Mutations in a nanobody against a bacterial DUF4926 domain-containing protein

The starting design was a 119-residue nanobody (VHH), modelled with all three CDRs and part of its framework against a bacterial DUF4926 domain-containing protein.

Target sequence: MSYPKVYADFHNADLKGRLRLNCVGTMEDLSRLHIKLSDGQPLTLYSEELEVDGVVQYSDEESLWVALIDWDAIREVEEAVTYLHA

Starting nanobody: QVQLQESGGGLVQAGGSLRLSCAASGIIISKKSMAWYRQTPGKQRERIAIILRTGRTLYVDSVKGRFTISRDDAKNTMYLQMNSLIPEDTAVYYCNLPGDPLLDAEQFWGRGTQVTVSS

Modelled complex:
């Protein structure tokens, strides 16, 4: 089972290491996928070839949505896959 | 007990270089993601570089090509090489070992080291 993939800027983290879900690319993906954020919602956060699964939480401190992630679970995926024809 | 200790800050002329160190004790950093943040007075602390547990490095645009994050597993120490410094780089620099907030795993911060770039 895969989670919806939503852009996040991996430098756009608060002091607790949670990714802020307020970038333009994030909002575009949420709109395209018809996602309304809610506490506990799982997402896959991506930027270029990097991905990580996270859990949505509302940050009362900053009055915005964030994603809790494990920074040691960030994985590299191929940005483009080209089939070699035999 | 995990401790992070930054060093290598100081006063430098624009165009100069500094190397910051972050020595870790109480934890092995070779398999951990680690980051550098900086903070200017009156602004929120911002992440500027991260080295992932895989060794992959990421930088914000304002430091790309000028700063290099690395680590020396034998010395359990992370570094930030800062070249071509400009006055806008003046800040307190903090090393950070991100936690896992999903598991309530504790994150750790150093106490910071001041970098001052004069024009």
């Amino acid at each position: 089972m895969s989670y919806p993939k939503v852009y996040a800027d991996f430098h756009n983290a608060d002091l607790k290491g949670r990714l802020r879900l307020n970038c333009v690319g994030t909002m575009e993906d949420l709109s395209r996928l018809h996602i309304k954020l809610s506490d506990g919602q799982p997402l896959t956060l991506y930027s270029e070839e990097l991905e990580v699964d996270g859990v949505v939480q509302y940050s009362d401190e900053e009055s915005l949505w964030v994603a809790l992630i494990d920074w040691d679970a960030i994985r590299e995926v191929e940005e483009a896959v080209t089939y070699l024809h035999a | 007990q995990v401790q992070l200790q930054e060093s290598g800050g100081g006063l430098v002329q624009a165009g100069g270089s500094l190397r910051l160190s972050c020595a870790a004790s109480g934890i092995i950093i070779s398999k951990k993601s680690m980051a550098w943040y900086r903070q200017t007075p009156g602004k929120q602390r911002e992440r500027i570089a991260i080295i992932l547990r895989t060794g992959r490095t990421l930088y914000v645009d304002s430091v790309k090509g000028r700063f290099t994050i690395s680590r020396d597993d034998a010395k359990n120490t992370m570094y930030l090489q800062m070249n071509s410094l400009i006055p806008e780089d003046t800040a307190v620099y903090y090393c950070n070992l991100p936690g896992d907030p999903l598991l309530d795993a504790e994150q750790f911060w150093g106490r910071g080291t001041q970098v001052t770039v004069s024009s």

All structures and binding outcomes here were predicted, and none was checked by experiment. Numbering is sequential along each chain and follows no antibody scheme.

The nanobody sat around target W71 and D72. Its S33 touched both, its I50 and P98 lay against the tryptophan, and its K32 paired with the aspartate. CDR2 also reached target H11, E49, L50 and I74, while framework R45 and W109 met target L15. This design was the first reference, and each trial mutated the best design found up to that point.

Trial 1. S33→R + R56→S changed CDR1 and CDR2. S33 had hydrogen-bonded to target D72 and the W71 backbone, and R56 had formed a salt bridge with target E49. Here the pair sharply lowered predicted binding and was discarded. The nanobody could no longer be placed reliably. Crowding by arginine and loss of the salt bridge were both plausible causes.

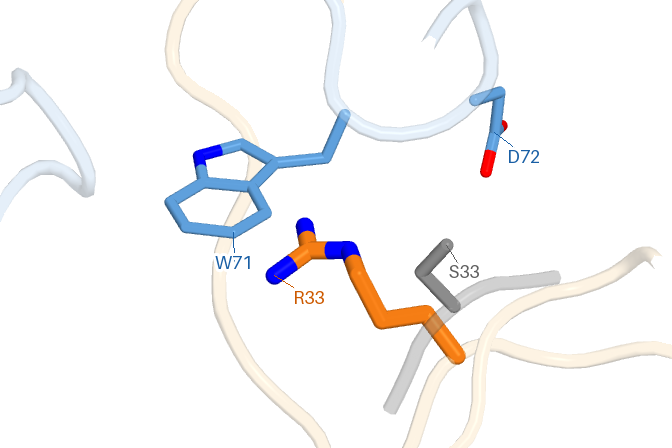
S33→R beside target W71 and D72, with the old side chain gray, the new one orange and target residues blue. Each close-up shows one of several predicted models, with close polar atoms joined by dashes; only those that persist from model to model count as bonds in the text.

Trial 2. K32→V + L102→D replaced the CDR1 lysine paired with target D72 and a CDR3 leucine that grazed target V55 and D70. Following these mutations, the modelled complex was less stable, and the reference stood. No dependable pose emerged. Removing a positive charge and adding a negative one may both have suited this acidic surface poorly.

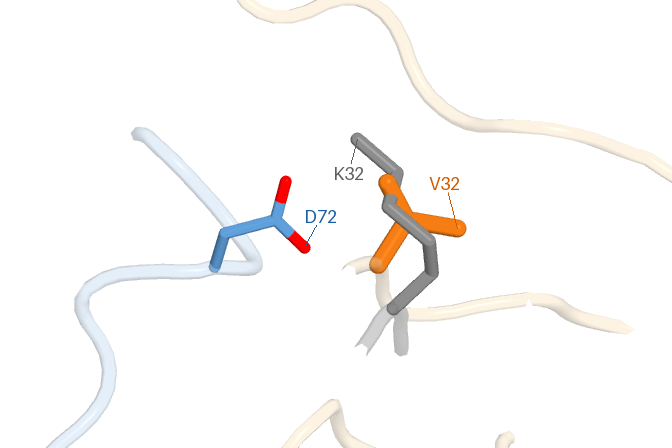
K32→V beside target D72.

Trial 3. P98→L + G99→A altered neighbors in CDR3. The proline had rested on target W71, and the glycine had only brushed target I69 and W71. Predicted binding was greatly enhanced by the pair, and the variant became the reference. L98 still lay against W71, and A99 made only glancing contacts. Binder R47 left the tryptophan and gained a hydrogen bond to the target D14 backbone, while binder Q107 lost its bond to target L15. Leucine may have fitted the indole ring better, and alanine may have steadied the loop, but their contributions were not separated.

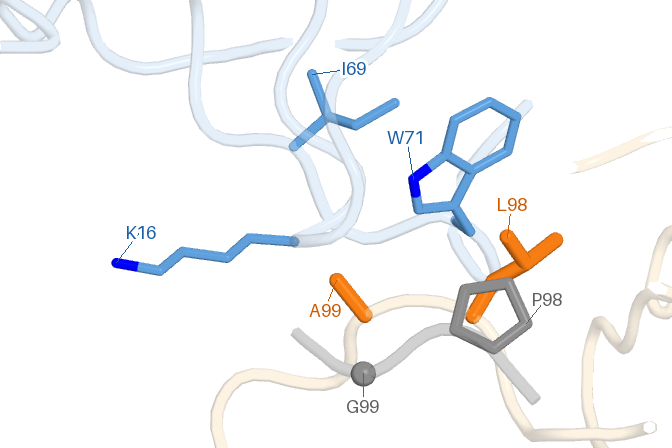
P98→L + G99→A with target K16, I69 and W71.

Trial 4. P101→N replaced a CDR3 proline that lay against target D70 in the new reference. On this prediction, the mutation made binding about the same, and it was not kept. N101 found no lasting partner, while binder R53 regained a contact with target D72. The proline's contact therefore seemed to contribute little.

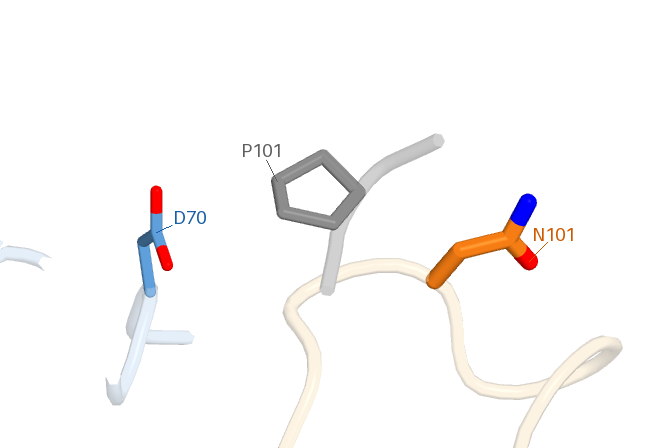
P101→N beside target D70.

Trial 5. S33→Y put an aromatic ring in place of the serine hydrogen-bonded to target W71 and D72. In simulations of the complex, the variant bound far less favorably than the reference and was dropped. Its pose was too uncertain to read contacts from. The likely reason was that tyrosine could not fit where serine had approached the target backbone so closely.

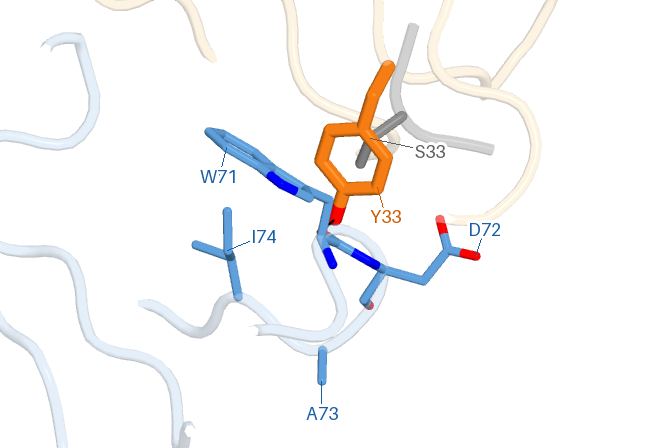
S33→Y with target W71, D72, A73 and I74.

Trial 6. The Y59→I variant was built from the reference, in which this CDR2 residue hydrogen-bonded through its backbone to target H11. It was predicted to be the stronger binder and became the reference, carrying L98 and A99 with it. I59 only skimmed H11, and the hydrogen bond was gone, so the contacts did not explain the gain.

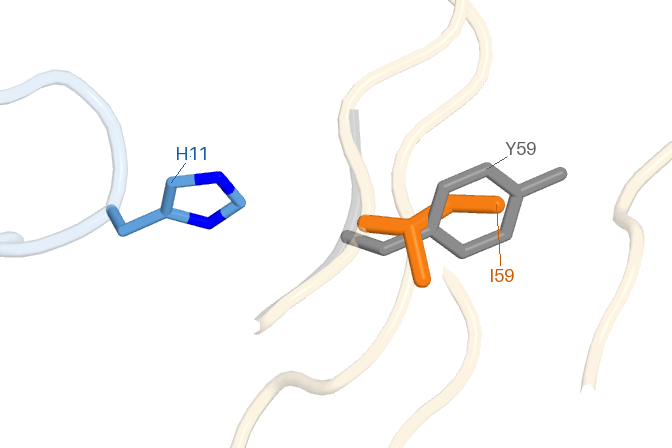
Y59→I beside target H11.

Trial 7. S33→N exchanged the serine bonded to target W71 and D72 for a somewhat larger polar residue. Here the mutation greatly lowered computed binding and was rejected. N33 still hydrogen-bonded to D72, but lost its hold on W71 and its own backbone bond to D72. Binder K32 also lost its salt bridge, and new ones from binder R53 and R56 to target D72 and E76 did not compensate. Polarity alone appeared insufficient at a position that also required serine's short reach.

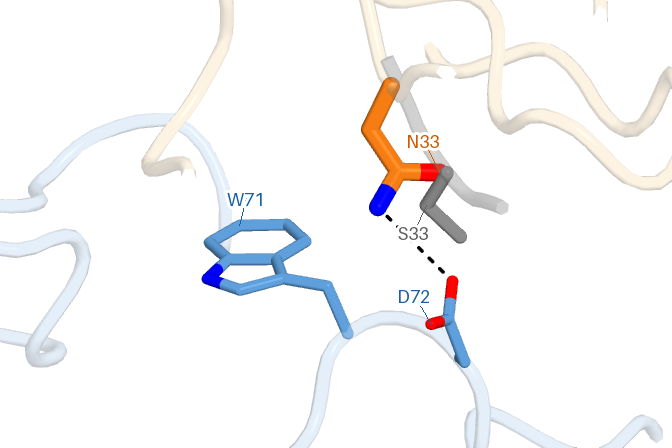
S33→N with target W71 and D72.

Trial 8. S33→A + L98→G trimmed two side chains that touched target W71, the serine also bonding to target D72. Following the double mutation, the predicted complex was much less stable, and neither change was kept. A33 retained its contact with W71 and its backbone bond to D72, but had no hydroxyl for the other bonds. G98 made no consistent contact, and binder L52 also came off W71. Lost hydrogen bonds, a less covered tryptophan or both could have been responsible.

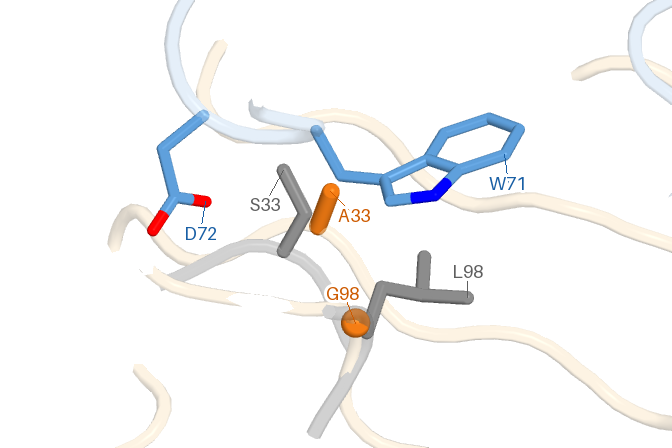
S33→A + L98→G with target W71 and D72.

Trial 9. L98→W was examined next, enlarging the CDR3 leucine that rested on target W71. Modelled binding was greatly diminished by it, so leucine stayed. W98 touched target G17 as well as W71, but the nanobody shifted, and its R47 traded the backbone of target D14 for that of F10. The ring was probably too bulky to fit without displacing the rest of the interface.

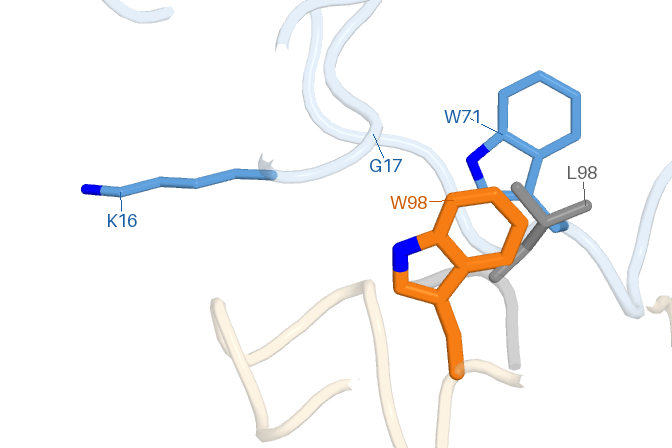
L98→W with target K16, G17 and W71.

Trial 10. P101→T replaced the proline against target D70 with a residue offering both a hydroxyl and a backbone NH. On this prediction, binding was essentially no different, and the reference was unchanged. T101 lay against target G17, R18 and L68 and hydrogen-bonded to the I69 backbone. Binder K32 lost its salt bridge to target D72, however, which may have offset the added contacts.

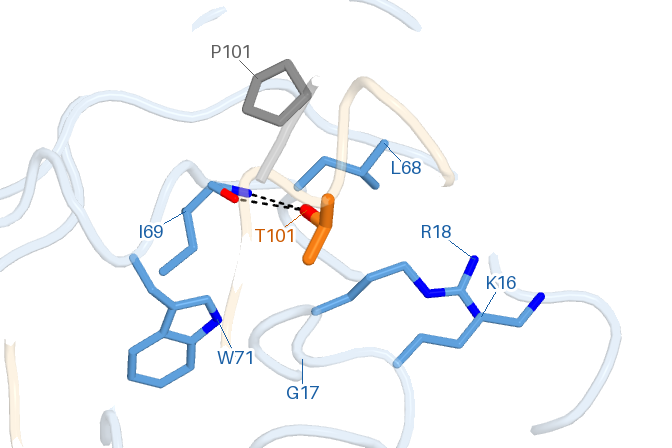
P101→T with target K16, G17, R18, L68, I69 and W71, with the old binder laid onto the new pose.

Trial 11. R56→H + D100→N changed two charged residues. R56 had paired with target E49 and touched target L50, while D100 in CDR3 had sat near the like charges of target D70 and D72. In simulations, the variant bound about as favorably as the reference and was not adopted. H56 touched E49 and L50 and hydrogen-bonded to target E76, and N100 only grazed D70. Relief of repulsion may have balanced the lost salt bridge, or both changes may have mattered little.

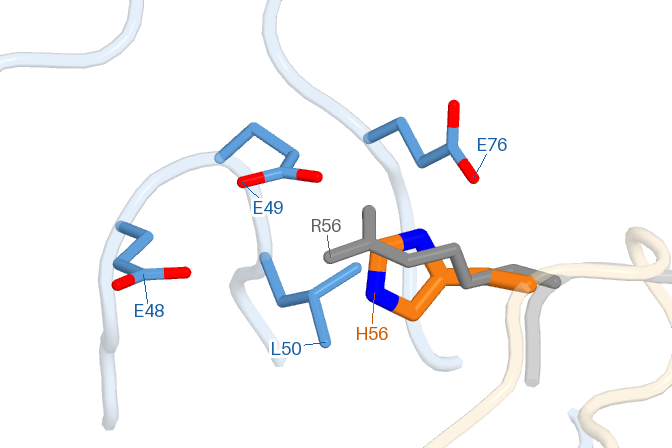
R56→H with target E48, E49, L50 and E76.

Trial 12. The D100→S + P101→T variant was built from the reference, where both residues touched target D70 and the aspartate also lay near target D72. It was the stronger binder by prediction, and both mutations were carried forward. S100 rested against D72, and T101 hydrogen-bonded to D70 through both backbone and side chain. Since P101→T alone had been neutral, the serine seemed necessary, either by itself or in partnership. Removing the negative charge may have let the threonine settle against D70.

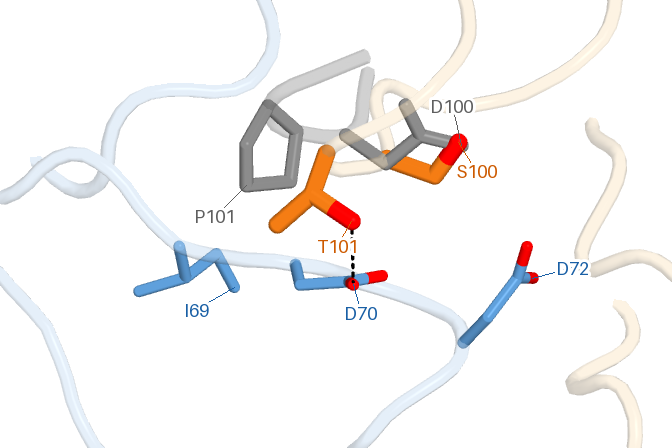
D100→S + P101→T with target I69, D70 and D72.

Trial 13. S33→N + L58→P replaced the serine at target W71 and D72 and a CDR2 leucine lying on target L50. Here the pair lowered predicted binding by a wide margin and was discarded. The pose shifted, and although N33 hydrogen-bonded to both W71 and D72, it lacked the serine's backbone bond to D72. P58 scarcely reached target H11 and L50. Asparagine had already been costly alone, so any additional harm from the proline was unclear.

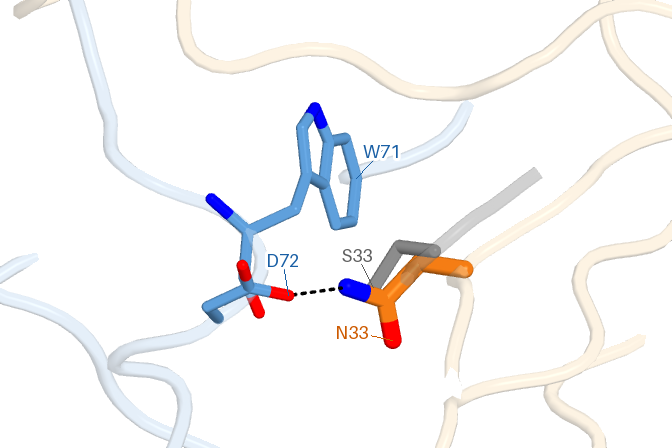
S33→N beside target W71 and D72.

Trial 14. S33→P + I59→V changed the same hydrogen-bonding serine and the isoleucine that skimmed target H11. Following these mutations, the computed complex was far less stable, and the reference stood. P33 touched target W71 and D72 but bonded to neither, while V59 made a backbone hydrogen bond to H11. Proline has neither a hydroxyl nor a backbone NH, which offered a plausible explanation, although the valine's part was not isolated.

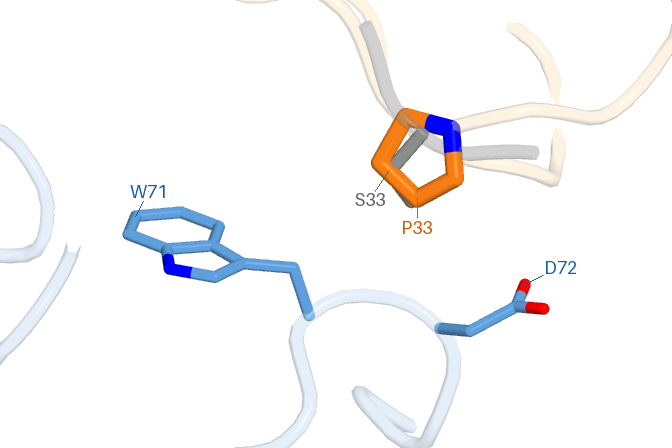
S33→P with target W71 and D72.

Trial 15. S33→Y + T101→H was examined, putting rings in place of the serine bonded to target W71 and D72 and the threonine bonded to target D70. Expected binding was severely diminished, and the variant was dropped. No reliable placement was found, as with S33→Y alone, so the trial revealed little about the histidine.

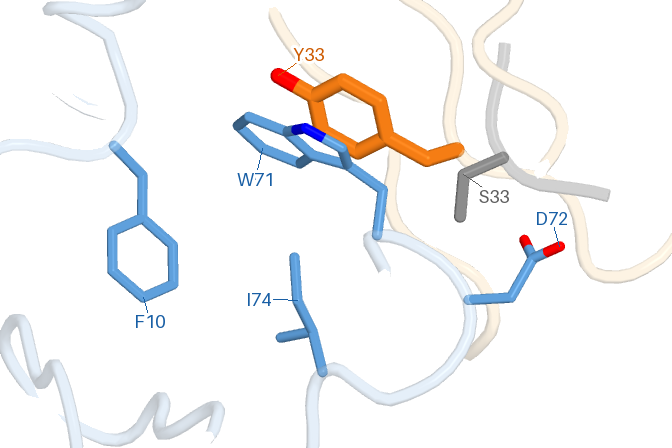
S33→Y with target F10, W71, D72 and I74.

Trial 16. L98→F + E106→D altered two CDR3 residues, the leucine on target W71 and a glutamate that brushed target L15 and K16. On this prediction, the pair made binding much weaker, and it was not kept. F98 still touched W71, while D106 had no stable partner. Hydrogen bonds were lost from binder R53, A99 and T101 to target D72, W71 and D70, respectively. As with tryptophan at position 98, a larger ring may have disturbed its neighbors, though the aspartate could have contributed.

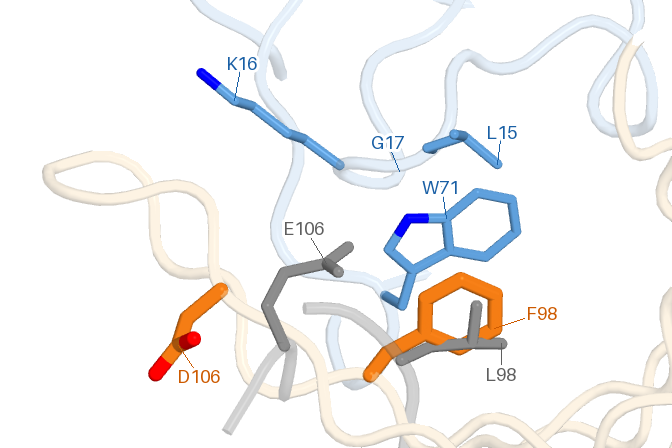
L98→F + E106→D with target L15, K16, G17 and W71.

Trial 17. K32→Y + L52→I replaced the lysine paired with target D72 and a CDR2 leucine spanning target L50, W71 and I74. In simulations, the variant bound far less favorably than the reference and was rejected. Y32 touched D72 without a salt bridge, and I52 kept only I74. Binder S33 lost its side-chain bond to D72, although binder S100 gained one. Both the missing charge and the reduced hydrophobic contact could have mattered.

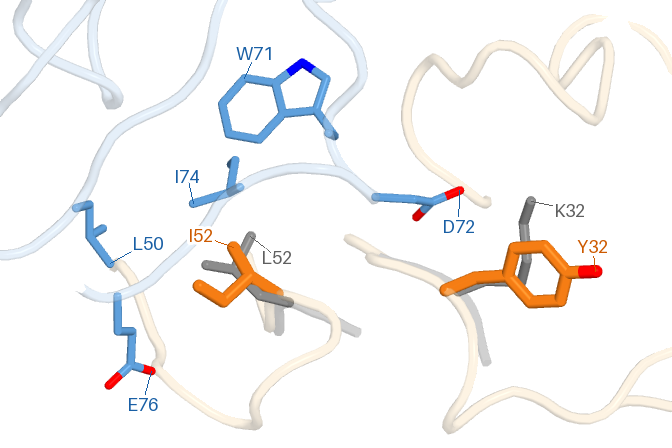
K32→Y + L52→I with target L50, W71, D72, I74 and E76.

The best design overall was the reference from trial 12, carrying Y59→I + P98→L + G99→A + D100→S + P101→T. It was predicted to bind far better than the starting design, and its interface was modelled with confidence.

Final nanobody: QVQLQESGGGLVQAGGSLRLSCAASGIIISKKSMAWYRQTPGKQRERIAIILRTGRTLIVDSVKGRFTISRDDAKNTMYLQMNSLIPEDTAVYYCNLLASTLLDAEQFWGRGTQVTVSS

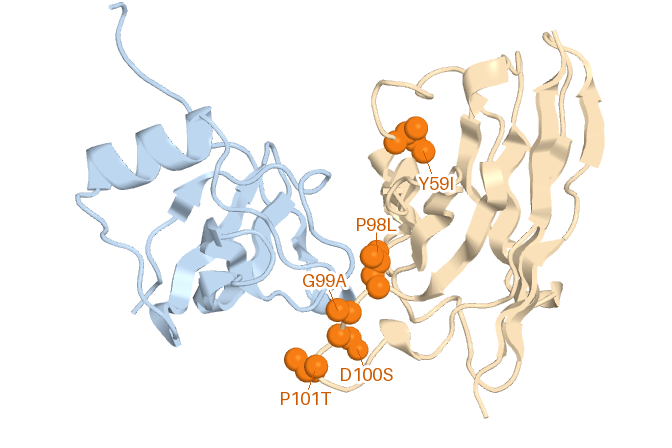
The final complex, with the target pale blue, the binder pale orange and the side chains that differ from the start as orange spheres.

The predictions favored a binder that surrounded target W71 with aliphatic side chains and offered hydrogen bonds or positive charge to the flanking D70 and D72. Binder I50, L52 and L98 covered the tryptophan, and A99 bonded to its backbone. Serine at binder position 33 was the clearest preference: every variant that replaced it fared far worse, though only tyrosine and asparagine were tested alone. Binder K32 supplied a salt bridge to D72, and the small, neutral pair S100 and T101 suited the acidic patch. Farther out, binder R56 paired with target E49, R47 bonded to the target D14 backbone, and Y37 and R45 met target L15. Isoleucine was favored over tyrosine at binder position 59 for no evident reason.

The predictions argued against replacing binder S33 or putting a bulky aromatic ring at position 98. Less directly, because the evidence came from paired mutations, they also argued against glycine at 98, losing the charge at 32, altering L52, and placing acidic CDR3 residues near target D70 and D72.